The target is human actin-related protein 2/3 complex subunit 4.

Target sequence: TATLRPYLSAVRATLQAALCLENFSSQVVERHNKPEVEVRSSKELLLQPVTISRNEKEKVLIEGSINSVRVSIAVKQADEIEKILCHKFMRFMMMRAENFFILRRKPVEGYDISFLITNFHTEQMYKHKLVDFVIHFMEEIDKEISEMKLSVNARARIVAEEFLKNF

Starting minibinder: SKEIEKYLAKFREFFEKVIQFLLEDIKKDFNKYDGEGDGELSEEEEKAIYNYLKPIQEEFEEILIKKLKRKEQ

This is the structural model for those sequences.
Amino acid sequence: TATLRPYLSAVRATLQAALCLENFSSQVVERHNKPEVEVRSSKELLLQPVTISRNEKEKVLIEGSINSVRVSIAVKQADEIEKILCHKFMRFMMMRAENFFILRRKPVEGYDISFLITNFHTEQMYKHKLVDFVIHFMEEIDKEISEMKLSVNARARIVAEEFLKNF
Amino acid sequence: SKEIEKYLAKFREFFEKVIQFLLEDIKKDFNKYDGEGDGELSEEEEKAIYNYLKPIQEEFEEILIKKLKRKEQ
């Protein structure tokens, strides 16, 4: 199993390269807020789609076009409680994505979430900050799901142990 | 025995309350993240949490049985 740090480092490097391959700020591109615009804008791929995998279930797909980069993320969901926590937490992280003007897209088949980064985003903020957001998103969701799961387990055990002291 | 079954029933009733308390806490956590305050869990979501906690319940039921058998000896 690949460790988290080399995995995230590869994602960071690949996303940085994808965003730097296009000079988004020098192109006249329509602002895109609709889910289907990404397909219309992908007339020439400047970067072949890249898949970065930690394992069979944790992976990232990075797709570049003339005016956008799509990042699709598959998040670990090993059991039913992780699936619930992941889905609920993703709504929270969507609110954070909106604060960075990153557009949500319909998830690519096999992935849990897709983000679209357009030349509008790169004109308003440094590319490294957009990359940092994606990496932080991946770190945060994994951490929060694990912490919630462990907290539920620990609290249940503590209370059950207290019950057994009364018998 | 009859005595053991009585205390197992009490533990099961107690653990059900523990599950309800934990569900309420999870709802509060999601309300914090959602910002809307609806916090409701579907029946499928509640089942999943029960299924996650059921092995813990079974473990402690087994411990309780062993404690009660030792007292009968």

Every structure and binding outcome here is a computed prediction, not a measurement.

## Mutant 1

With the starting design as the baseline, G39→V/F60→Y raises predicted affinity. On the binder's second helix, Y60 keeps the old ring's packing against target R157, A160, E161 and L164, and adds a hydrogen bond to E161. In the loop, V39 reaches target F92, where glycine had no stable contact. Either swap could explain the gain. This mutant becomes the parent, the best design so far, on which new swaps are made.

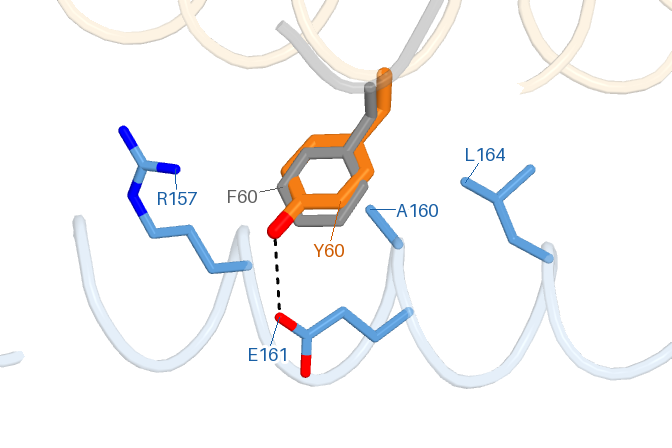
F60→Y beside target R157, A160, E161 and L164, with the old side chain gray, the new one orange and target residues blue. Only one of the repeated predictions is pictured each time, with dashes for its possible hydrogen bonds; the text follows the consensus of the predictions, so the two can differ.

## Mutant 2

What I26→W produces is weaker predicted binding than the parent's. On the first helix, isoleucine rests against target V152, whereas tryptophan lies against target L85 and K88. Binder F30 loses target L85 and F89, suggesting that the bulky indole crowds its neighbor. The swap is dropped.

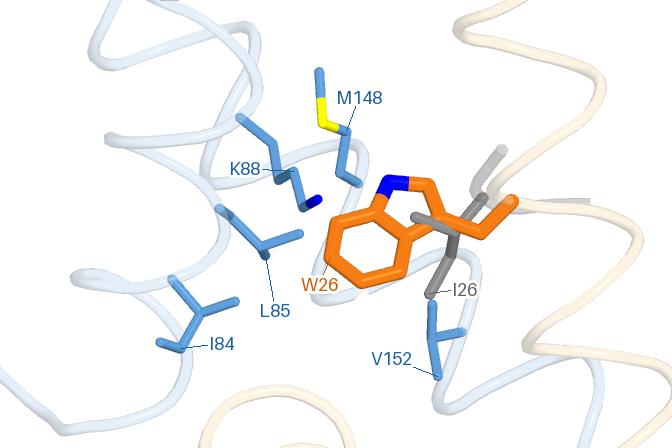
I26→W with target I84, L85, K88, M148 and V152.

## Mutant 3

Following D29→E/E40→D/Y60→L, modelled binding is sharply reduced. L60 holds only target A160, giving up the ring's broad packing and the hydrogen bond. E29 packs against target M148 but brings its negative charge near target E144, while D40 preserves the loop's backbone hydrogen bond to target K88. Lost packing and repulsion may both contribute. The parent stays.

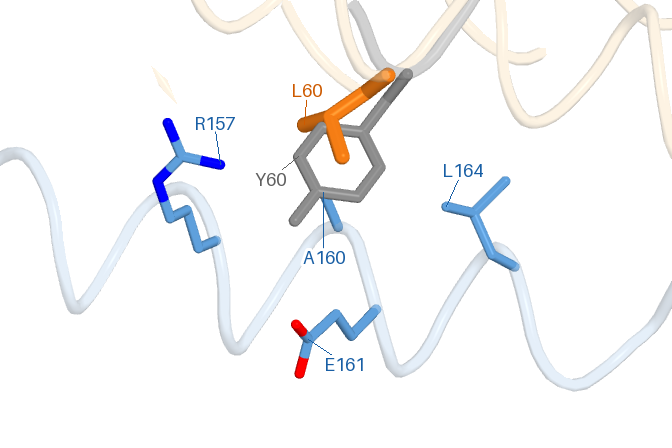
Y60→L with target R157, A160, E161 and L164.

## Mutant 4

The expected effect of Y33→R is that binding gets stronger. On the first helix, arginine still lies against target F89 and F92, and it replaces tyrosine's hydrogen bond to target E144 with a salt bridge. Contact with target R96 goes. Arginine probably suits this site because its hydrocarbon stem covers the rings while its charged tip meets the acid. R33 joins the parent.

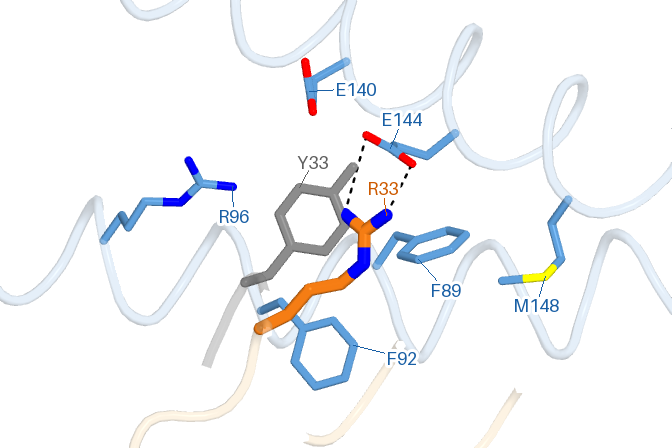
Y33→R among target F89, F92, R96 and E144.

## Mutant 5

The model says Y7→I leaves the interface about as strong as the parent's. Both side chains, early in the first helix, touch target F167, so this contact seems not to need an aromatic ring. The parent keeps Y7.

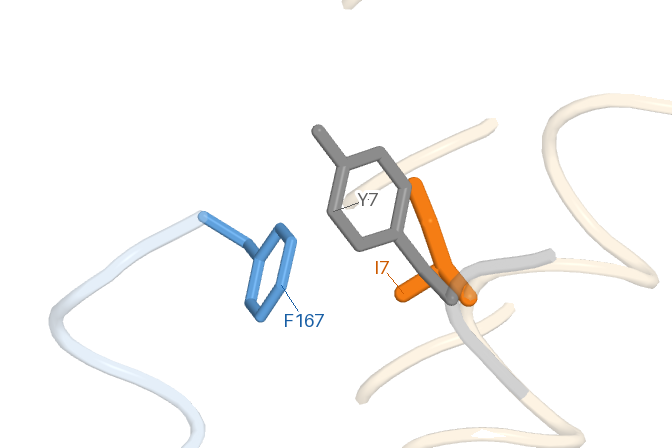
Y7→I next to target F167.

## Mutant 6

The Y52→H/L64→I change hurts predicted binding. On the second helix, Y52 spans target I81, K149, V152 and N153 and hydrogen-bonds to the K149 backbone. The smaller histidine retains only the I81 packing and bonds to N153 instead. I64 holds target L164 but loses F167. Thinner packing at either site could be responsible, and neither swap is kept.

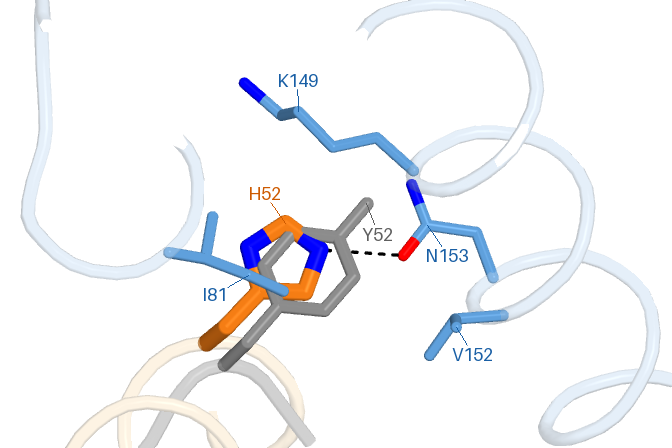
Y52→H with target I81, K149, V152 and N153.

## Mutant 7

Relative to the parent, Y7→I/F14→K/K66→E keeps computed affinity near baseline. I7 touches target F163 as well as F167. K14 lies against target V159 and F163 just as phenylalanine does, presumably using its long carbon chain. Binder position 66 makes no lasting contact with either charge. The parent is unchanged.

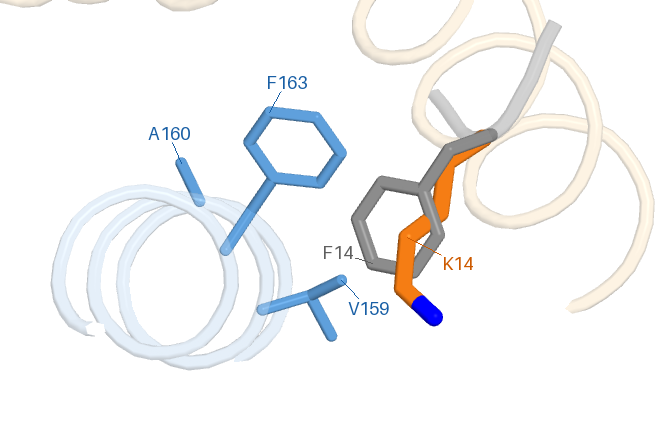
F14→K with target V159, A160 and F163.

## Mutant 8

What K10→I/F11→L/F30→Q produces is much weaker predicted binding. In the parent's first helix, K10 only grazes target F163, but F11 covers target A160, F163 and L164, and F30 covers target L85, K88, F89 and F92. The mutant cannot be placed reliably, so its contacts are unknown. Removing both rings is a plausible cause, though no swap is isolated. All are discarded.

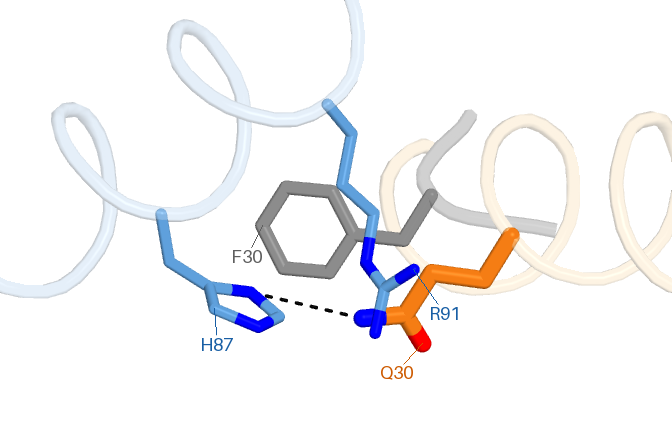
F30→Q near target H87 and R91, with the old binder laid onto the new pose.

## Mutant 9

Following F21→E/A48→N/N51→E, computed binding is reduced. E21 turns a glancing contact with target R155 into a salt bridge, N48 adds a hydrogen bond to alanine's packing against target E80, and E51 loses a faint touch on that acid. Meanwhile, binder I49 leaves target I81 for I84, and binder Y52 loses its bond to the target K149 backbone. These shifts may outweigh the new polar pairs. The parent stays.

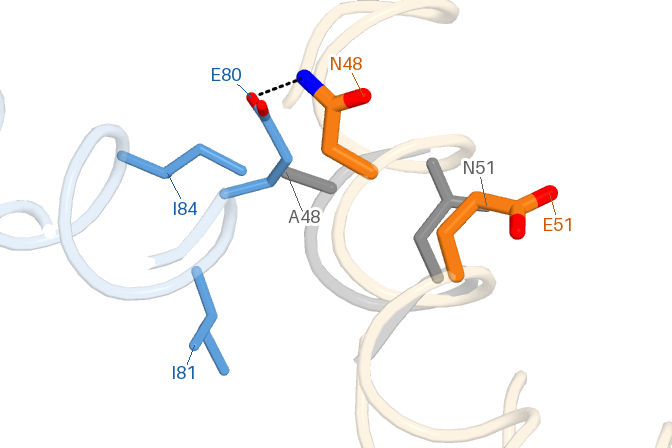
A48→N/N51→E with target E80, I81 and I84.

## Mutant 10

The expected effect of F30→D is that binding gets neither stronger nor weaker. Aspartate gives up the ring's packing against target L85 and F89, keeps F92 and forms a salt bridge with K88. The backbone of binder D25 and K28 also bonds to that lysine, and binder D29 pairs with target R91. Polar gains appear to offset the lost packing. The parent keeps F30.

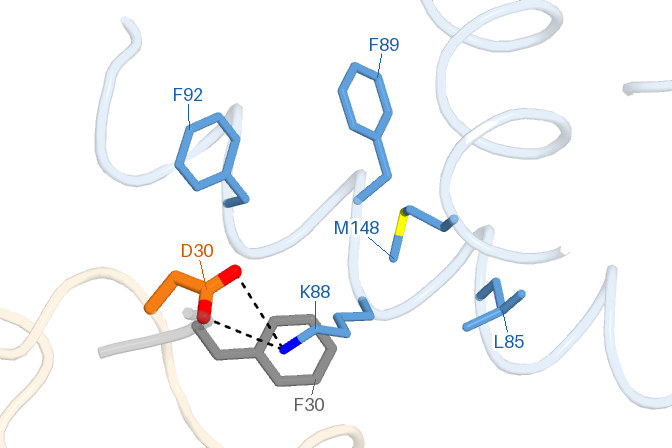
F30→D with target L85, K88, F89 and F92.

## Mutant 11

The model says L22→I/D25→E/N51→F strengthens the interface. On the first helix, I22 keeps target A156 and trades R155 for the nonpolar V152. E25 loses aspartate's salt bridge and merely brushes target R155. On the second helix, N51 skims target E80, while F51 finds no regular partner. The hydrophobic match at I22 may help, but the contacts do not clearly explain the gain. All three swaps enter the parent.

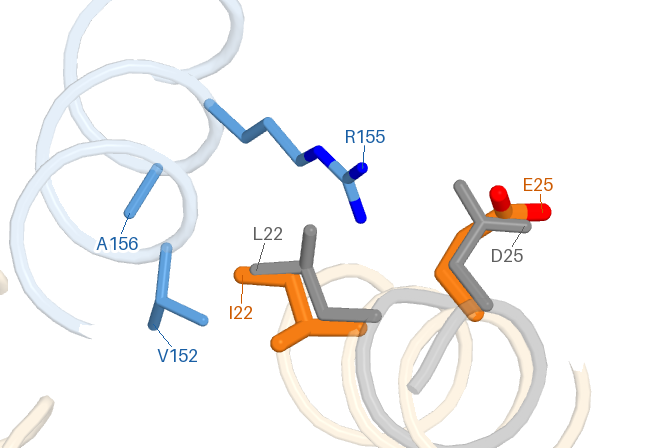
L22→I/D25→E with target V152, R155 and A156.

## Mutant 12

The Y7→L/R33→D/Y60→L change badly hurts predicted binding. No trustworthy bound arrangement emerges, so we can reason only from the parent. There, Y7 touches target F167, R33 pairs with target E144, and Y60 bonds to target E161. Aspartate could repel E144, and leucine cannot supply tyrosine's hydrogen bond. None of the swaps is kept.

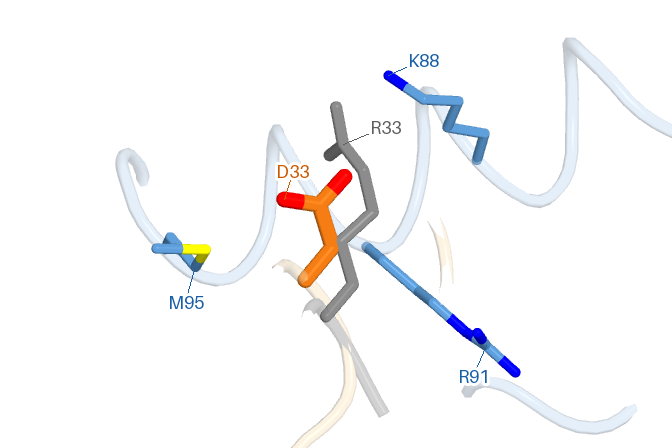
R33→D near target K88, R91 and M95, with the old binder laid onto the new pose.

## Mutant 13

With the parent as the baseline, F11→V greatly lowers predicted affinity. Phenylalanine sits against target A160 and F163, while the short valine scarcely reaches F163. Binder F14 and F15 pick up target A160, but binder I22, F30 and I49 each lose packing farther away. This lone swap suggests that the large side chain helps seat the whole binder. F11 stays.

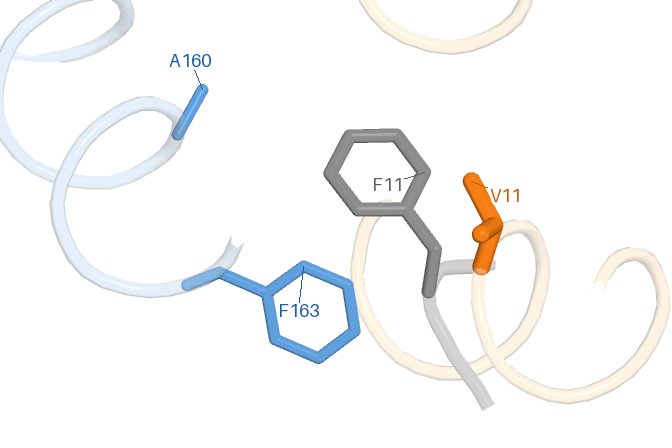
F11→V with target A160 and F163.

## Mutant 14

What K10→Y/K71→M produces is essentially unaltered binding in the model. Y10, like lysine, only skims target F163. At the end of the second helix, M71 takes over lysine's packing against target F167, so neither positive charge seems essential. The parent is retained.

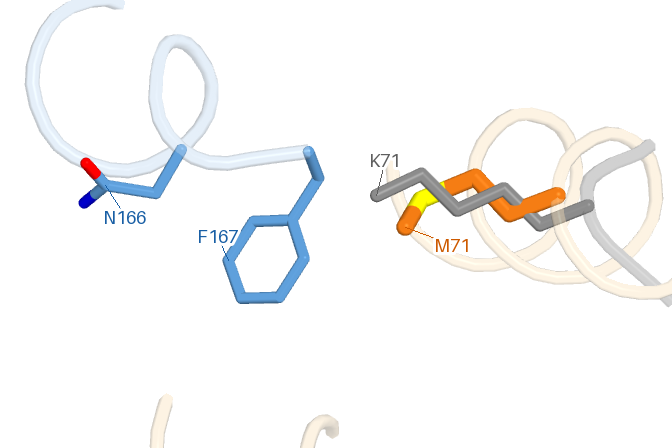
K71→M beside target N166 and F167.

## Mutant 15

Following F30→M, predicted binding is reduced. Methionine holds target K88 and F92 but loses L85 and F89, and binder R33 slips off target F92. Aspartate sheds similar packing without penalty in an earlier parent, perhaps because it gains a salt bridge to target K88 that methionine cannot make. F30 stays.

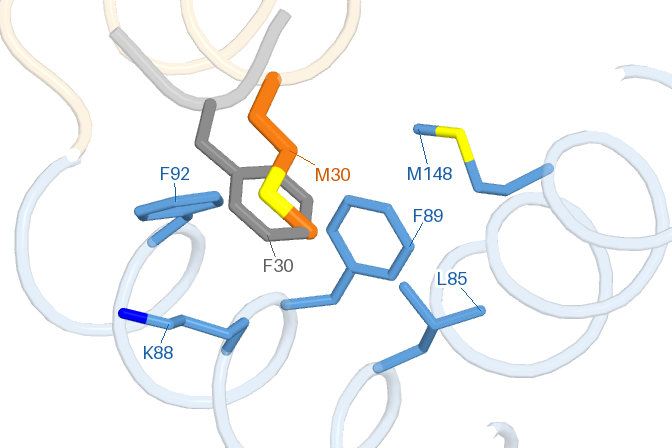
F30→M with target L85, K88, F89 and F92.

## Mutant 16

The expected effect of Y60→Q is that binding gets weaker. Glutamine touches target A160 and L164 but loses the packing against R157 and E161, along with the hydrogen bond. A polar tip is apparently not enough without a broad, rigid ring to position it. The parent keeps Y60.

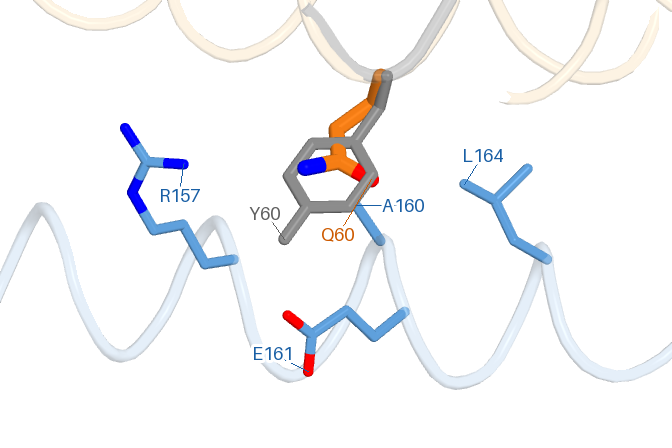
Y60→Q with target R157, A160, E161 and L164.

## What the target wants

The best design overall is mutant 11, carrying L22→I/D25→E/Y33→R/G39→V/N51→F/F60→Y. It is predicted to bind far better than the start, with moderate confidence in the modelled interface.

Final sequence: SKEIEKYLAKFREFFEKVIQFILEEIKKDFNKRDGEGDVELSEEEEKAIYFYLKPIQEEYEEILIKKLKRKEQ

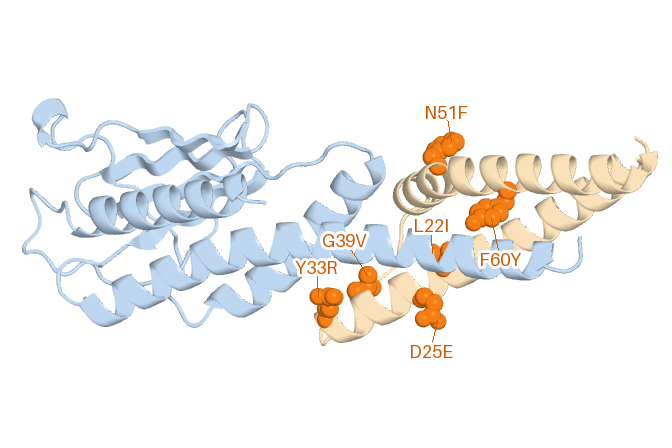
The final complex, with the target pale blue, the binder pale orange and side chains that differ from the start as orange spheres.

The predictions favor a large ring at binder position 11 against target A160 and F163, arginine at 33 between target F89, F92 and E144, and tyrosine at 60 across target R157, A160 and E161. They prefer isoleucine to tryptophan at 26, beside target V152. At 30, phenylalanine's broad packing and aspartate's salt bridge to target K88 do about equally well. Combined swaps give less certain support to binder I22, Y52 and L64, while positions 7, 10, 14, 66 and 71 tolerate some change.

The predictions disfavor valine at 11, methionine at 30 and loss of the ring at 60. More tentatively, they argue against acids near target E144, and against adding polar pairs at the expense of existing contacts around target I81 and K149.